Computed interface between a 90-residue minibinder and a peptidase from Pseudomonadota

The binder covers a mixed surface on the target, a peptidase from Pseudomonadota whose sequence here may be only one domain of the protein. One part of this surface is the strand that opens the target chain, which offers its backbone for pairing. Beside it runs a helix with a largely greasy face, bordered by polar and acidic residues. Two arginines, one in a loop and one at the end of the chain, add positive charge at the margins. The complexes described here are predicted structures, and every effect on binding is likewise a computed judgement, drawn from how a structure prediction model rated the interface, not a laboratory measurement.

Target sequence: MYIGLHETTDSDETEFRPALAARDGRPYVPGGIPDGSYLVDDSENPQPEFQQAVITAVEKVTHIAPADEKGEIIGSTVVAHGVIEYPLKQLGLRASITNAPYKTTTEVYPDSPRATPEQCNTAQAVAVCAAIDYALAHR

Starting binder sequence: GIRVSISPSETDRRGSFRLRLSLDDDDDPDEEFEIVINFGRSPERRERVLRTLAEVLLERLDDEDDVDEDPVEIARMIAEALLSFLEQHD

Computed backbone of the complex, before any changes:
Amino acid sequence: MYIGLHETTDSDETEFRPALAARDGRPYVPGGIPDGSYLVDDSENPQPEFQQAVITAVEKVTHIAPADEKGEIIGSTVVAHGVIEYPLKQLGLRASITNAPYKTTTEVYPDSPRATPEQCNTAQAVAVCAAIDYALAHR
Amino acid sequence: GIRVSISPSETDRRGSFRLRLSLDDDDDPDEEFEIVINFGRSPERRERVLRTLAEVLLERLDDEDDVDEDPVEIARMIAEALLSFLEQHD
């Protein structure tokens, strides 16, 4: 099992991402910050029941990022409540991550006016607990 | 029985903090849980999440379903390992 605990802050969007794009010689396209928590599954080995177990625990603590009018979060199609997918192996993630049978990345927005950093910390903690519980029950 | 261990933590070039938990059952193949924490540039946020995780795990032990099954024992072992890790890196 793998779980990546991520957050996106206002300074990540206004300072870090523009600087990173400039460093790499890429145009910066503002993506906005999804207002709420969400999960990233592996589109090359999706586990929808695992993701729903995790997002259900998260939703008890923080609000879930809404899909936009295209049904997307940060340009990726929402495949289930609070869940998007990326092809993790194709994106160059390590084999120790991509070979895990159950895997997710949890994203929170601690600068949201609808949440606090402490609620985001708790959301990450319950996500880890739900992920461990699911993986142990299905090993 | 089942054993829980934490491998030494590492920080990659992107600031990702890796904590690996290994489950080892004497009768079964090893399983590994990997918790990777990435709070960009804030070690303080990382520590707070790890402390919150340990507290949430310990609170589950106070739920009196009186279940001394593997999931409850594993949750306690993980919480104790996290708190010991944080004390050593204080």

In the starting model, binder strand 3 lay alongside target residues M1 to E7, with E32, E34, V36 and N38 forming backbone hydrogen bonds to M1, I3 and L5. From the same strand, F33 sat against target M1, I132, A135 and L136, while E31 paired with target R139. Binder helix 1 crossed the target helix: L53 met A125 and V128, R45 formed a salt bridge with E7, and R60 formed one with D133. Binder helix 2 contributed I74, which rested on L136. This design was the first reference.

Trial 1 combined I37V, L53R and R60F. In the reference, I37 on strand 3 touched target L5, L53 on helix 1 filled the space over A125 and V128, and R60 lay on C129 while pairing with D133. The combination was predicted to be harmful, and the reference was kept. V37 made only slight contact with L5, and F60 kept C129 but had no charge to offer D133. R53 turned to E7, N121 and Q124, leaving A125 and V128. A likely reason is that new polar contacts did not repay the loss of greasy contact, though the three mutations cannot be separated.

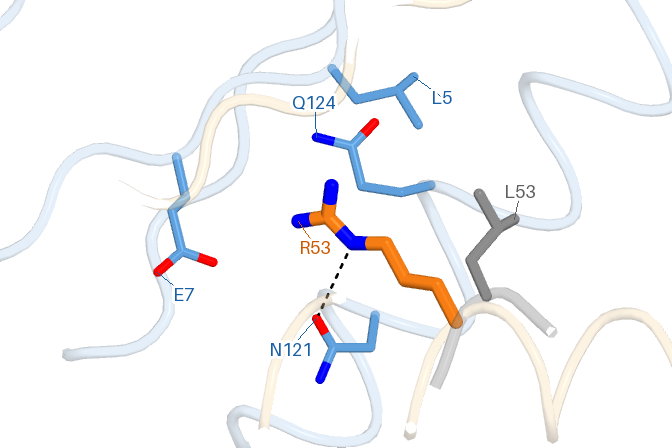
L53R, with the old side chain in gray, the new one in orange and target residues L5, E7, N121 and Q124 in blue; the old binder is laid onto the new pose. In every panel, a dashed line is a polar contact in that particular model; the discussion ignores those that don't recur across predictions.

Trial 2 paired D68N with P71K. D68, in the loop before helix 2, had no lasting contact with the target, and P71, on helix 2, only grazed target L136. With both mutations in place the modelled interface improved, and the double mutant became the reference. N68 still touched nothing on the target, whereas K71 now lay against D133. Attraction between the lysine and this acidic residue is a plausible reason, but D68N also removed a negative charge and its share is unknown.

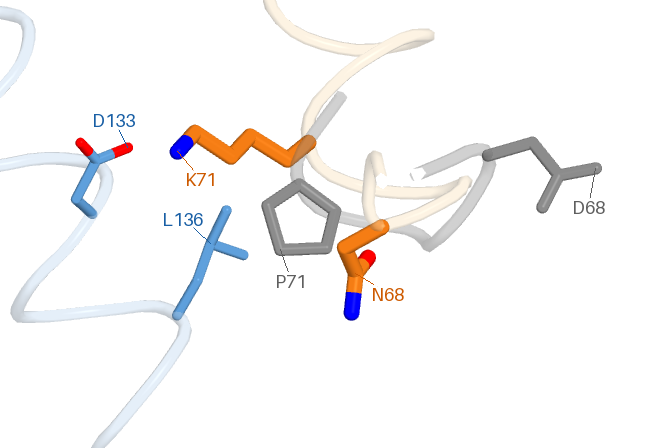
P71K and D68N, with target residues D133 and L136.

Trial 3 brought in F39D and L57F. F39, in the loop after strand 3, rested on target L5, H6 and E7, and L57 on helix 1 lightly touched C129. The pair was predicted to be harmless, neither raising nor lowering the design's standing, so the reference did not change. D39 lost all three neighbours, and R45 gave up its contacts with P117 and N121. F57, in turn, reached V128, C129 and I132. The larger greasy contact at position 57 may have offset what was lost around the loop.

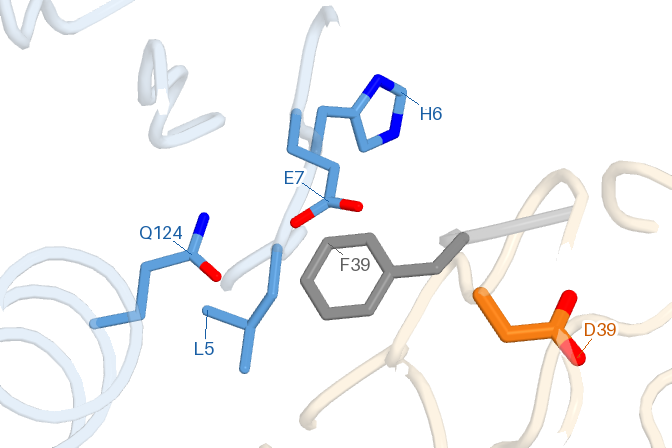
F39D, with target residues L5, H6, E7 and Q124.

In trial 4 the mutations were F33Y and R45H. F33 covered M1, I132, A135 and L136 on the target; R45 formed a salt bridge with E7, touched P117 and hydrogen-bonded to N121. Overall the modelled interface held level, and the reference stayed in place. The binder shifted in its pose. Y33 kept M1, A135 and L136 and added R139, while H45 lay on L5 and E7 and hydrogen-bonded to Q124. Tyrosine retains the aromatic ring of phenylalanine, which probably explains why position 33 tolerated the exchange.

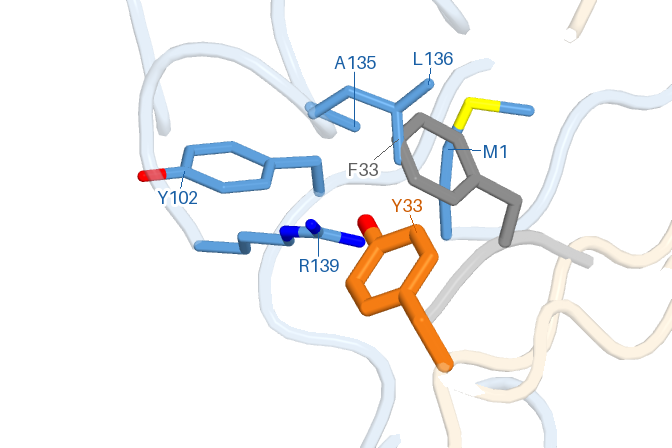
F33Y, with target residues M1, Y102, A135, L136 and R139 and the old binder laid onto the new pose.

Trial 5 tested E32L with L57K. E32 on strand 3 was joined to target M1 by a backbone hydrogen bond, and L57 again had only light contact with C129. This combination was predicted to be severely harmful, and it was not carried forward. Even so, L32 kept the backbone bond and K57 rested on C129. The salt bridge between binder E34 and target R94 disappeared, a lost charge pairing that may have contributed. The contacts do not account for the size of the drop.

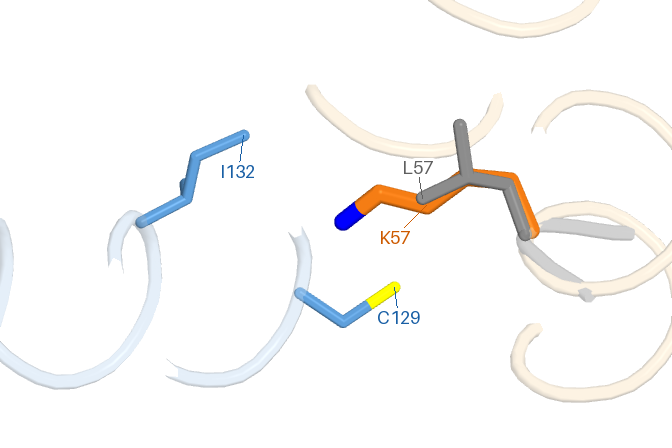
L57K, with target residues C129 and I132.

Trial 6 joined D27Q and P29R, at positions near the turn into strand 3. Neither D27 nor P29 had a lasting contact with the target. The modelled interface improved, and both mutations entered the reference. Q27 remained without a partner, but R29 lay along target R139, and binder I2 came to rest on the same residue. Since two arginines carry like charge, the benefit more likely came from the reach of the long side chain than from electrostatic attraction. The part played by D27Q is unresolved.

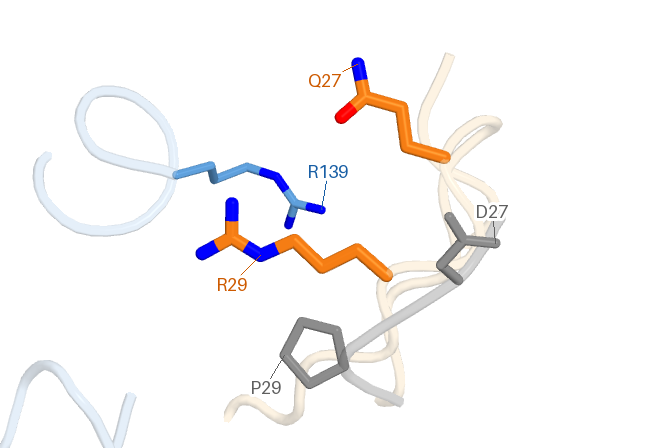
P29R and D27Q, with target residue R139 and the old binder laid onto the new pose.

Trial 7 carried E34I, I37V and V49Y. E34 combined backbone hydrogen bonds to M1 and I3 with contact on Y2 and a salt bridge to R94; I37 touched L5, and V49 on helix 1 touched N121. The result was a predicted harmful change, and the reference was retained. I34 preserved the backbone bonds and the contact with Y2 but lost the link to R94, V37 scarcely met L5, and Y49 covered N121 and Q124. Isoleucine cannot answer the charge of R94, a probable cost, although the three mutations were not tested apart.

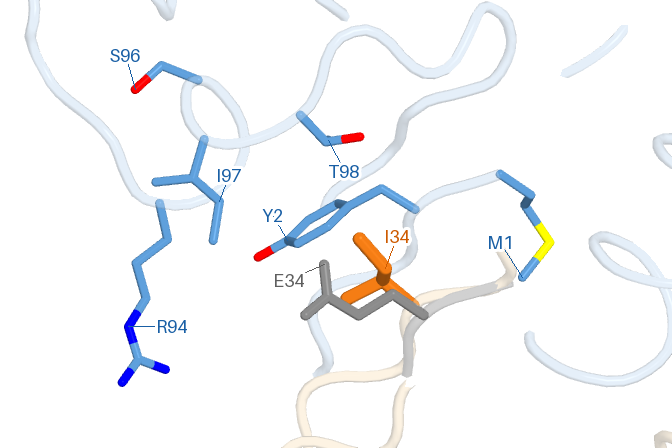
E34I, with target residues M1, Y2, R94, S96, I97 and T98.

For trial 8, R29D was combined with R45T. In the reference, R29 lay along target R139, while R45 touched and paired with E7 and hydrogen-bonded to N121. The modelled interface deteriorated sharply, and the reference stood. D29 had no lasting target contact, I2 also left R139, and T45 only brushed E7. Both replacements are shorter than arginine, and threonine has no charge with which to hold E7, so lost reach and lost pairing are the likely causes.

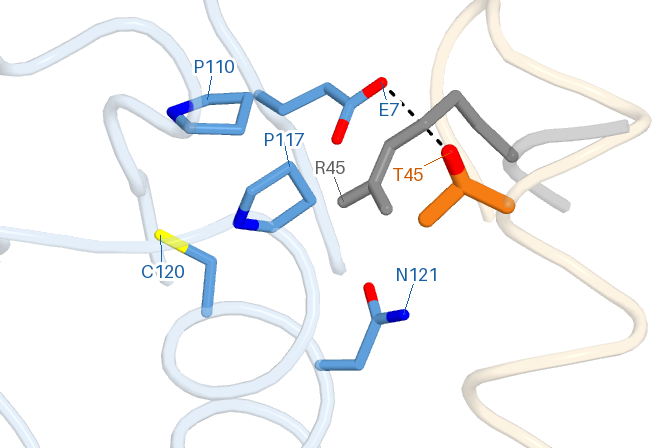
R45T, with target residues E7, P110, P117, C120 and N121.

Trial 9 placed L53R beside L57M. L53 lay on A125 and V128, and L57 made slight contact with C129. Together they were predicted to be harmful, leaving the reference as before. R53 again formed a salt bridge with E7 and a hydrogen bond to N121, and it also touched Q124, while M57 gained A125 and C129. Binder R45 lost its hydrogen bond to N121, and F39 left H6 and E7. As in trial 1, a charged side chain seems a poor substitute for leucine over the greasy helix face.

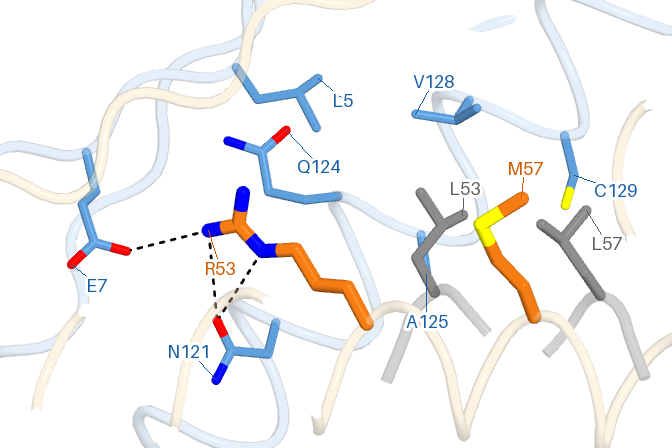
L53R and L57M, with target residues L5, E7, N121, Q124, A125, V128 and C129.

Trial 10 introduced R48H and I74S. R48 on helix 1 was only lightly in touch with target N121, and I74 on helix 2 rested on I132 and L136. The outcome was a predicted loss, and the reference was unchanged. H48 formed a hydrogen bond to N121, but S74 hardly reached either of its former neighbours, and E31 lost its salt bridge with R139. Serine is small and polar, so weaker greasy contact at position 74 is the likelier source of harm.

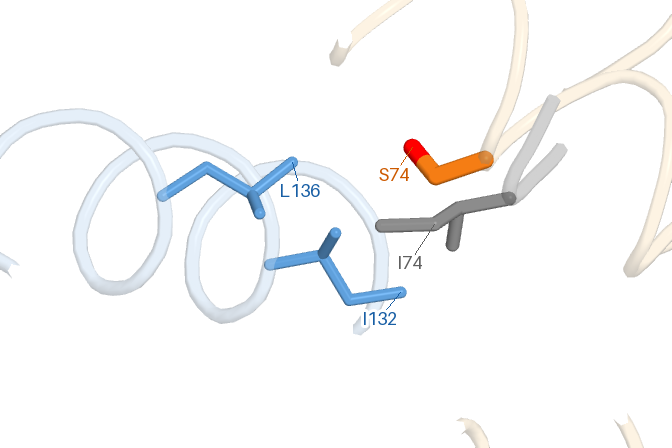
I74S, with target residues I132 and L136.

Trial 11 made three changes to helix 1: R48P, V49T and L53E. R48 and V49 both lay near N121, the first only lightly, and L53 covered A125 and V128. The triple mutant was predicted to be severely harmful, and the reference persisted. The model could not place these residues reliably against the target, so no new contacts can be described. Proline commonly disrupts a helix when placed within it, which is one likely reason, but the contributions of V49T and L53E cannot be told apart from it.

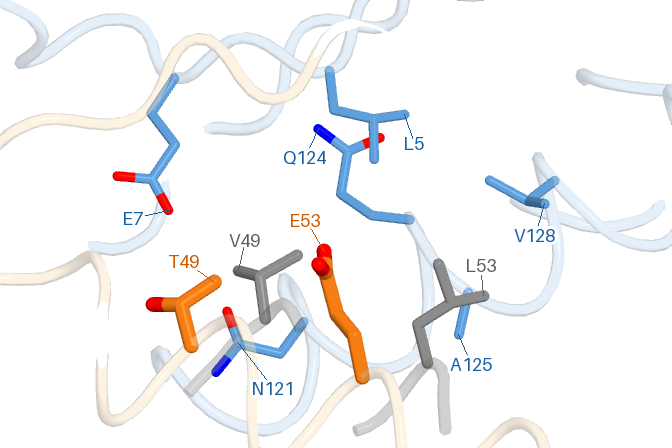
L53E and V49T, with target residues L5, E7, N121, Q124, A125 and V128.

Trial 12 returned to two earlier positions with R29E and R45N. As before, R29 lay along R139, and R45 was tied to E7 and N121. The modelled interface deteriorated, though less than in trial 8, and the reference was kept. E29 had no lasting contact with the target, and N45 hydrogen-bonded to both E7 and N121. Asparagine is neutral, so it could replace the hydrogen bonding but not the charge pairing with E7, a plausible part of the loss.

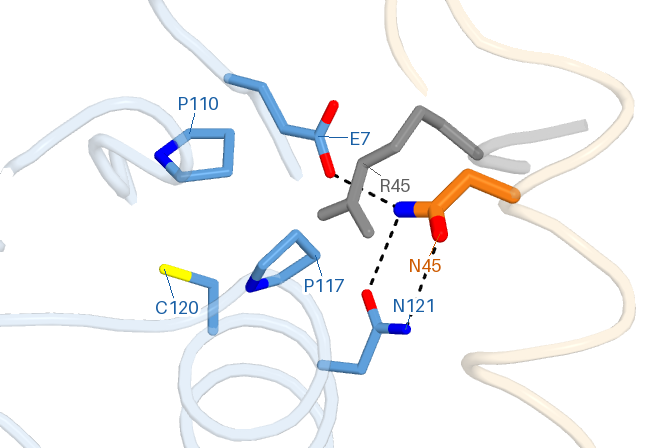
R45N, with target residues E7, P110, P117, C120 and N121.

Trial 13 combined E31Q with T52Q. E31 on strand 3 touched target R139 and formed a salt bridge with it, while T52 on helix 1 lay on N121 and T122. The pair was predicted to be harmful and was set aside. Q31 hydrogen-bonded to R139 and to the backbone of A135, and Q52 hydrogen-bonded to E118, N121 and T122. More hydrogen bonds thus did not bring a better result. Losing the negative charge opposite R139 is a reasonable explanation, even though binder D70 newly paired with that arginine.

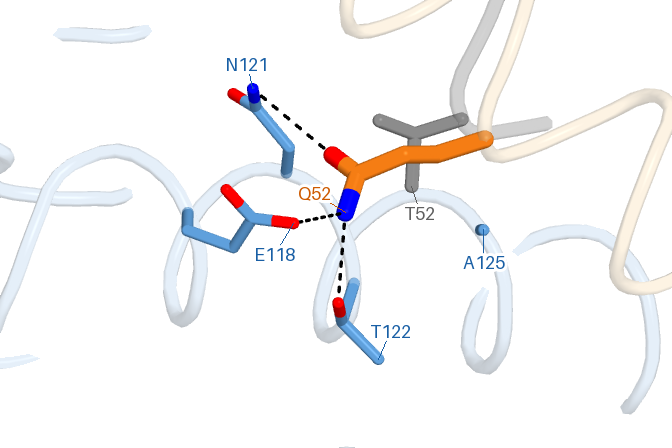
T52Q, with target residues E118, N121, T122 and A125.

Trial 14 altered two strand 3 residues, F33M and I35Y. F33 spanned M1, I132, A135 and L136, and I35 sat against I3 and V128. The change was predicted to be severely harmful, so the reference remained. Neither M33 nor Y35 kept a lasting contact with the target, and the salt bridges from E31 to R139 and from E34 to R94 were also lost. The greasy centre of the strand apparently could not accommodate the two new shapes together; which one did more damage is unknown.

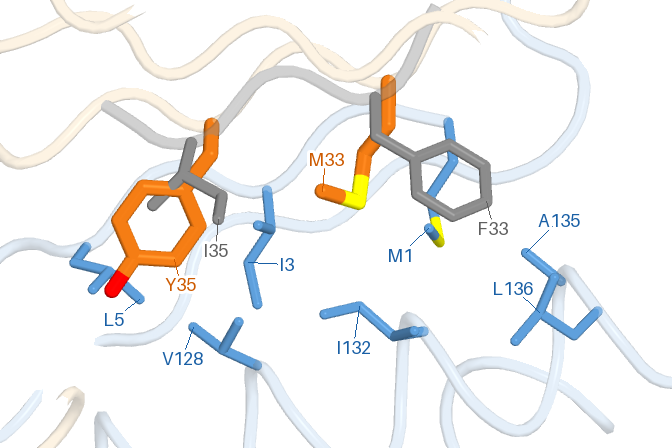
F33M and I35Y, with target residues M1, I3, L5, V128, I132, A135 and L136.

Trial 15 comprised R41F and K71E. R41, in the loop after strand 3, formed a salt bridge with target D12, and K71 lay against D133. These mutations were predicted to be harmful, and the reference carried on. The pose shifted: F41 settled on L5, H6 and E7, while E71 lost contact with the target, and E32 lost its backbone bond to M1. A glutamate facing acidic D133 would be repelled, a likely contribution, but the effect of R41F cannot be separated.

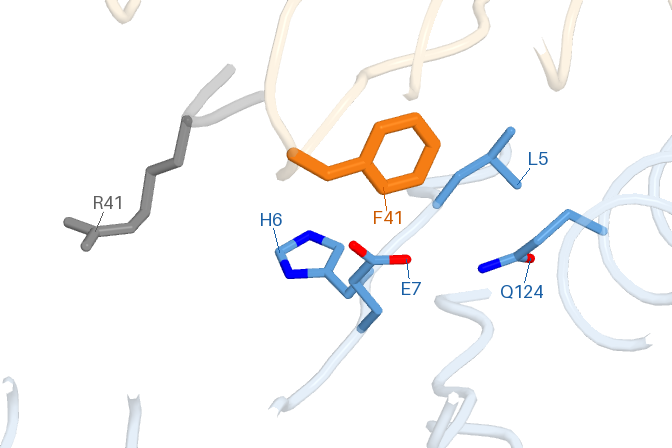
R41F, with target residues L5, H6, E7 and Q124 and the old binder laid onto the new pose.

Trial 16 united V36T, F39Q and L57M. V36 on strand 3 touched Y2 and shared backbone hydrogen bonds with I3 and L5; F39 lay on H6 and E7, and L57 made light contact with C129. The modelled interface improved, and all three mutations joined the reference. T36 kept the backbone bonds but not the contact with Y2, Q39 had no lasting partner, and M57 rested more fully on C129. Methionine's long, flexible side chain may have helped there, though the contacts as a whole do not clearly explain the gain.

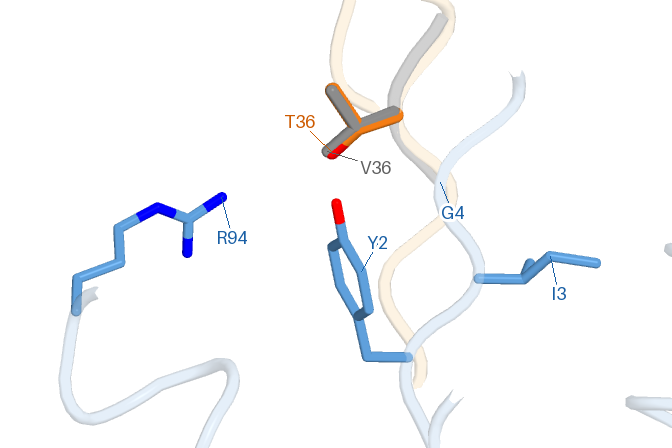
V36T, with target residues Y2, I3, G4 and R94.

The reference after trial 16 was the best design overall, and it was predicted to be far better than the start. It carried D27Q, P29R, V36T, F39Q, L57M, D68N and P71K.

Final binder sequence: GIRVSISPSETDRRGSFRLRLSLDDDQDRDEEFEITINQGRSPERRERVLRTLAEVMLERLDDEDDVNEDKVEIARMIAEALLSFLEQHD

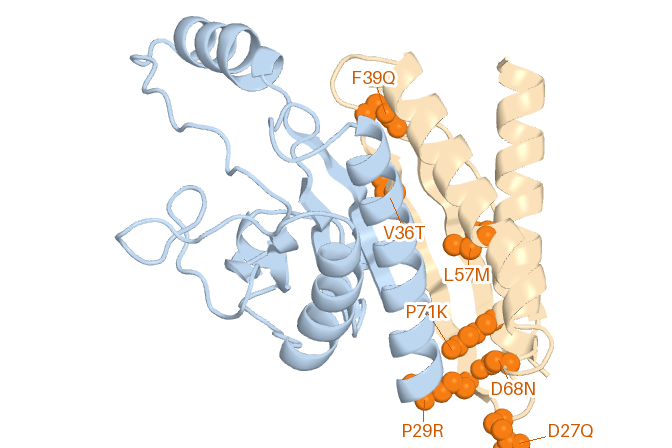
The whole final complex, with the target in pale blue, the binder in pale orange and the side chains that differ from the start as orange spheres.

Taken together, the predictions favor a binder that pairs a strand with target residues M1 to L5 and lays a helix over A125, V128 and C129. Since every trial combined mutations, the lessons for single positions are tentative. Along strand 3, position 33 appears to need an aromatic side chain, as tyrosine was tolerated while methionine appeared in a severe loss. Isoleucine is favored at 35 and 37, and an acid at 31 and 34, where it can face R139 and R94. Position 36 accepts threonine, with its backbone bonds intact.

On helix 1, leucine is the favored choice at 53; arginine and glutamate there always accompanied losses. Position 57 suits an uncharged, greasy side chain: methionine was part of one gain and phenylalanine of a neutral result, whereas lysine accompanied a severe loss. At 45, arginine can pair with E7; histidine was tolerated, but threonine and asparagine came with losses. Helix 2 seems to want a greasy residue at 74 and a lysine at 71, close to D133. Arginine at 29 is favored over either acid, despite its like charge with R139. Position 39 can give up its phenylalanine without evident harm.

What the predictions advise against is charge over the greasy helix face, proline within helix 1, an acid facing D133, and trading a salt bridge or a buried greasy contact for extra hydrogen bonds.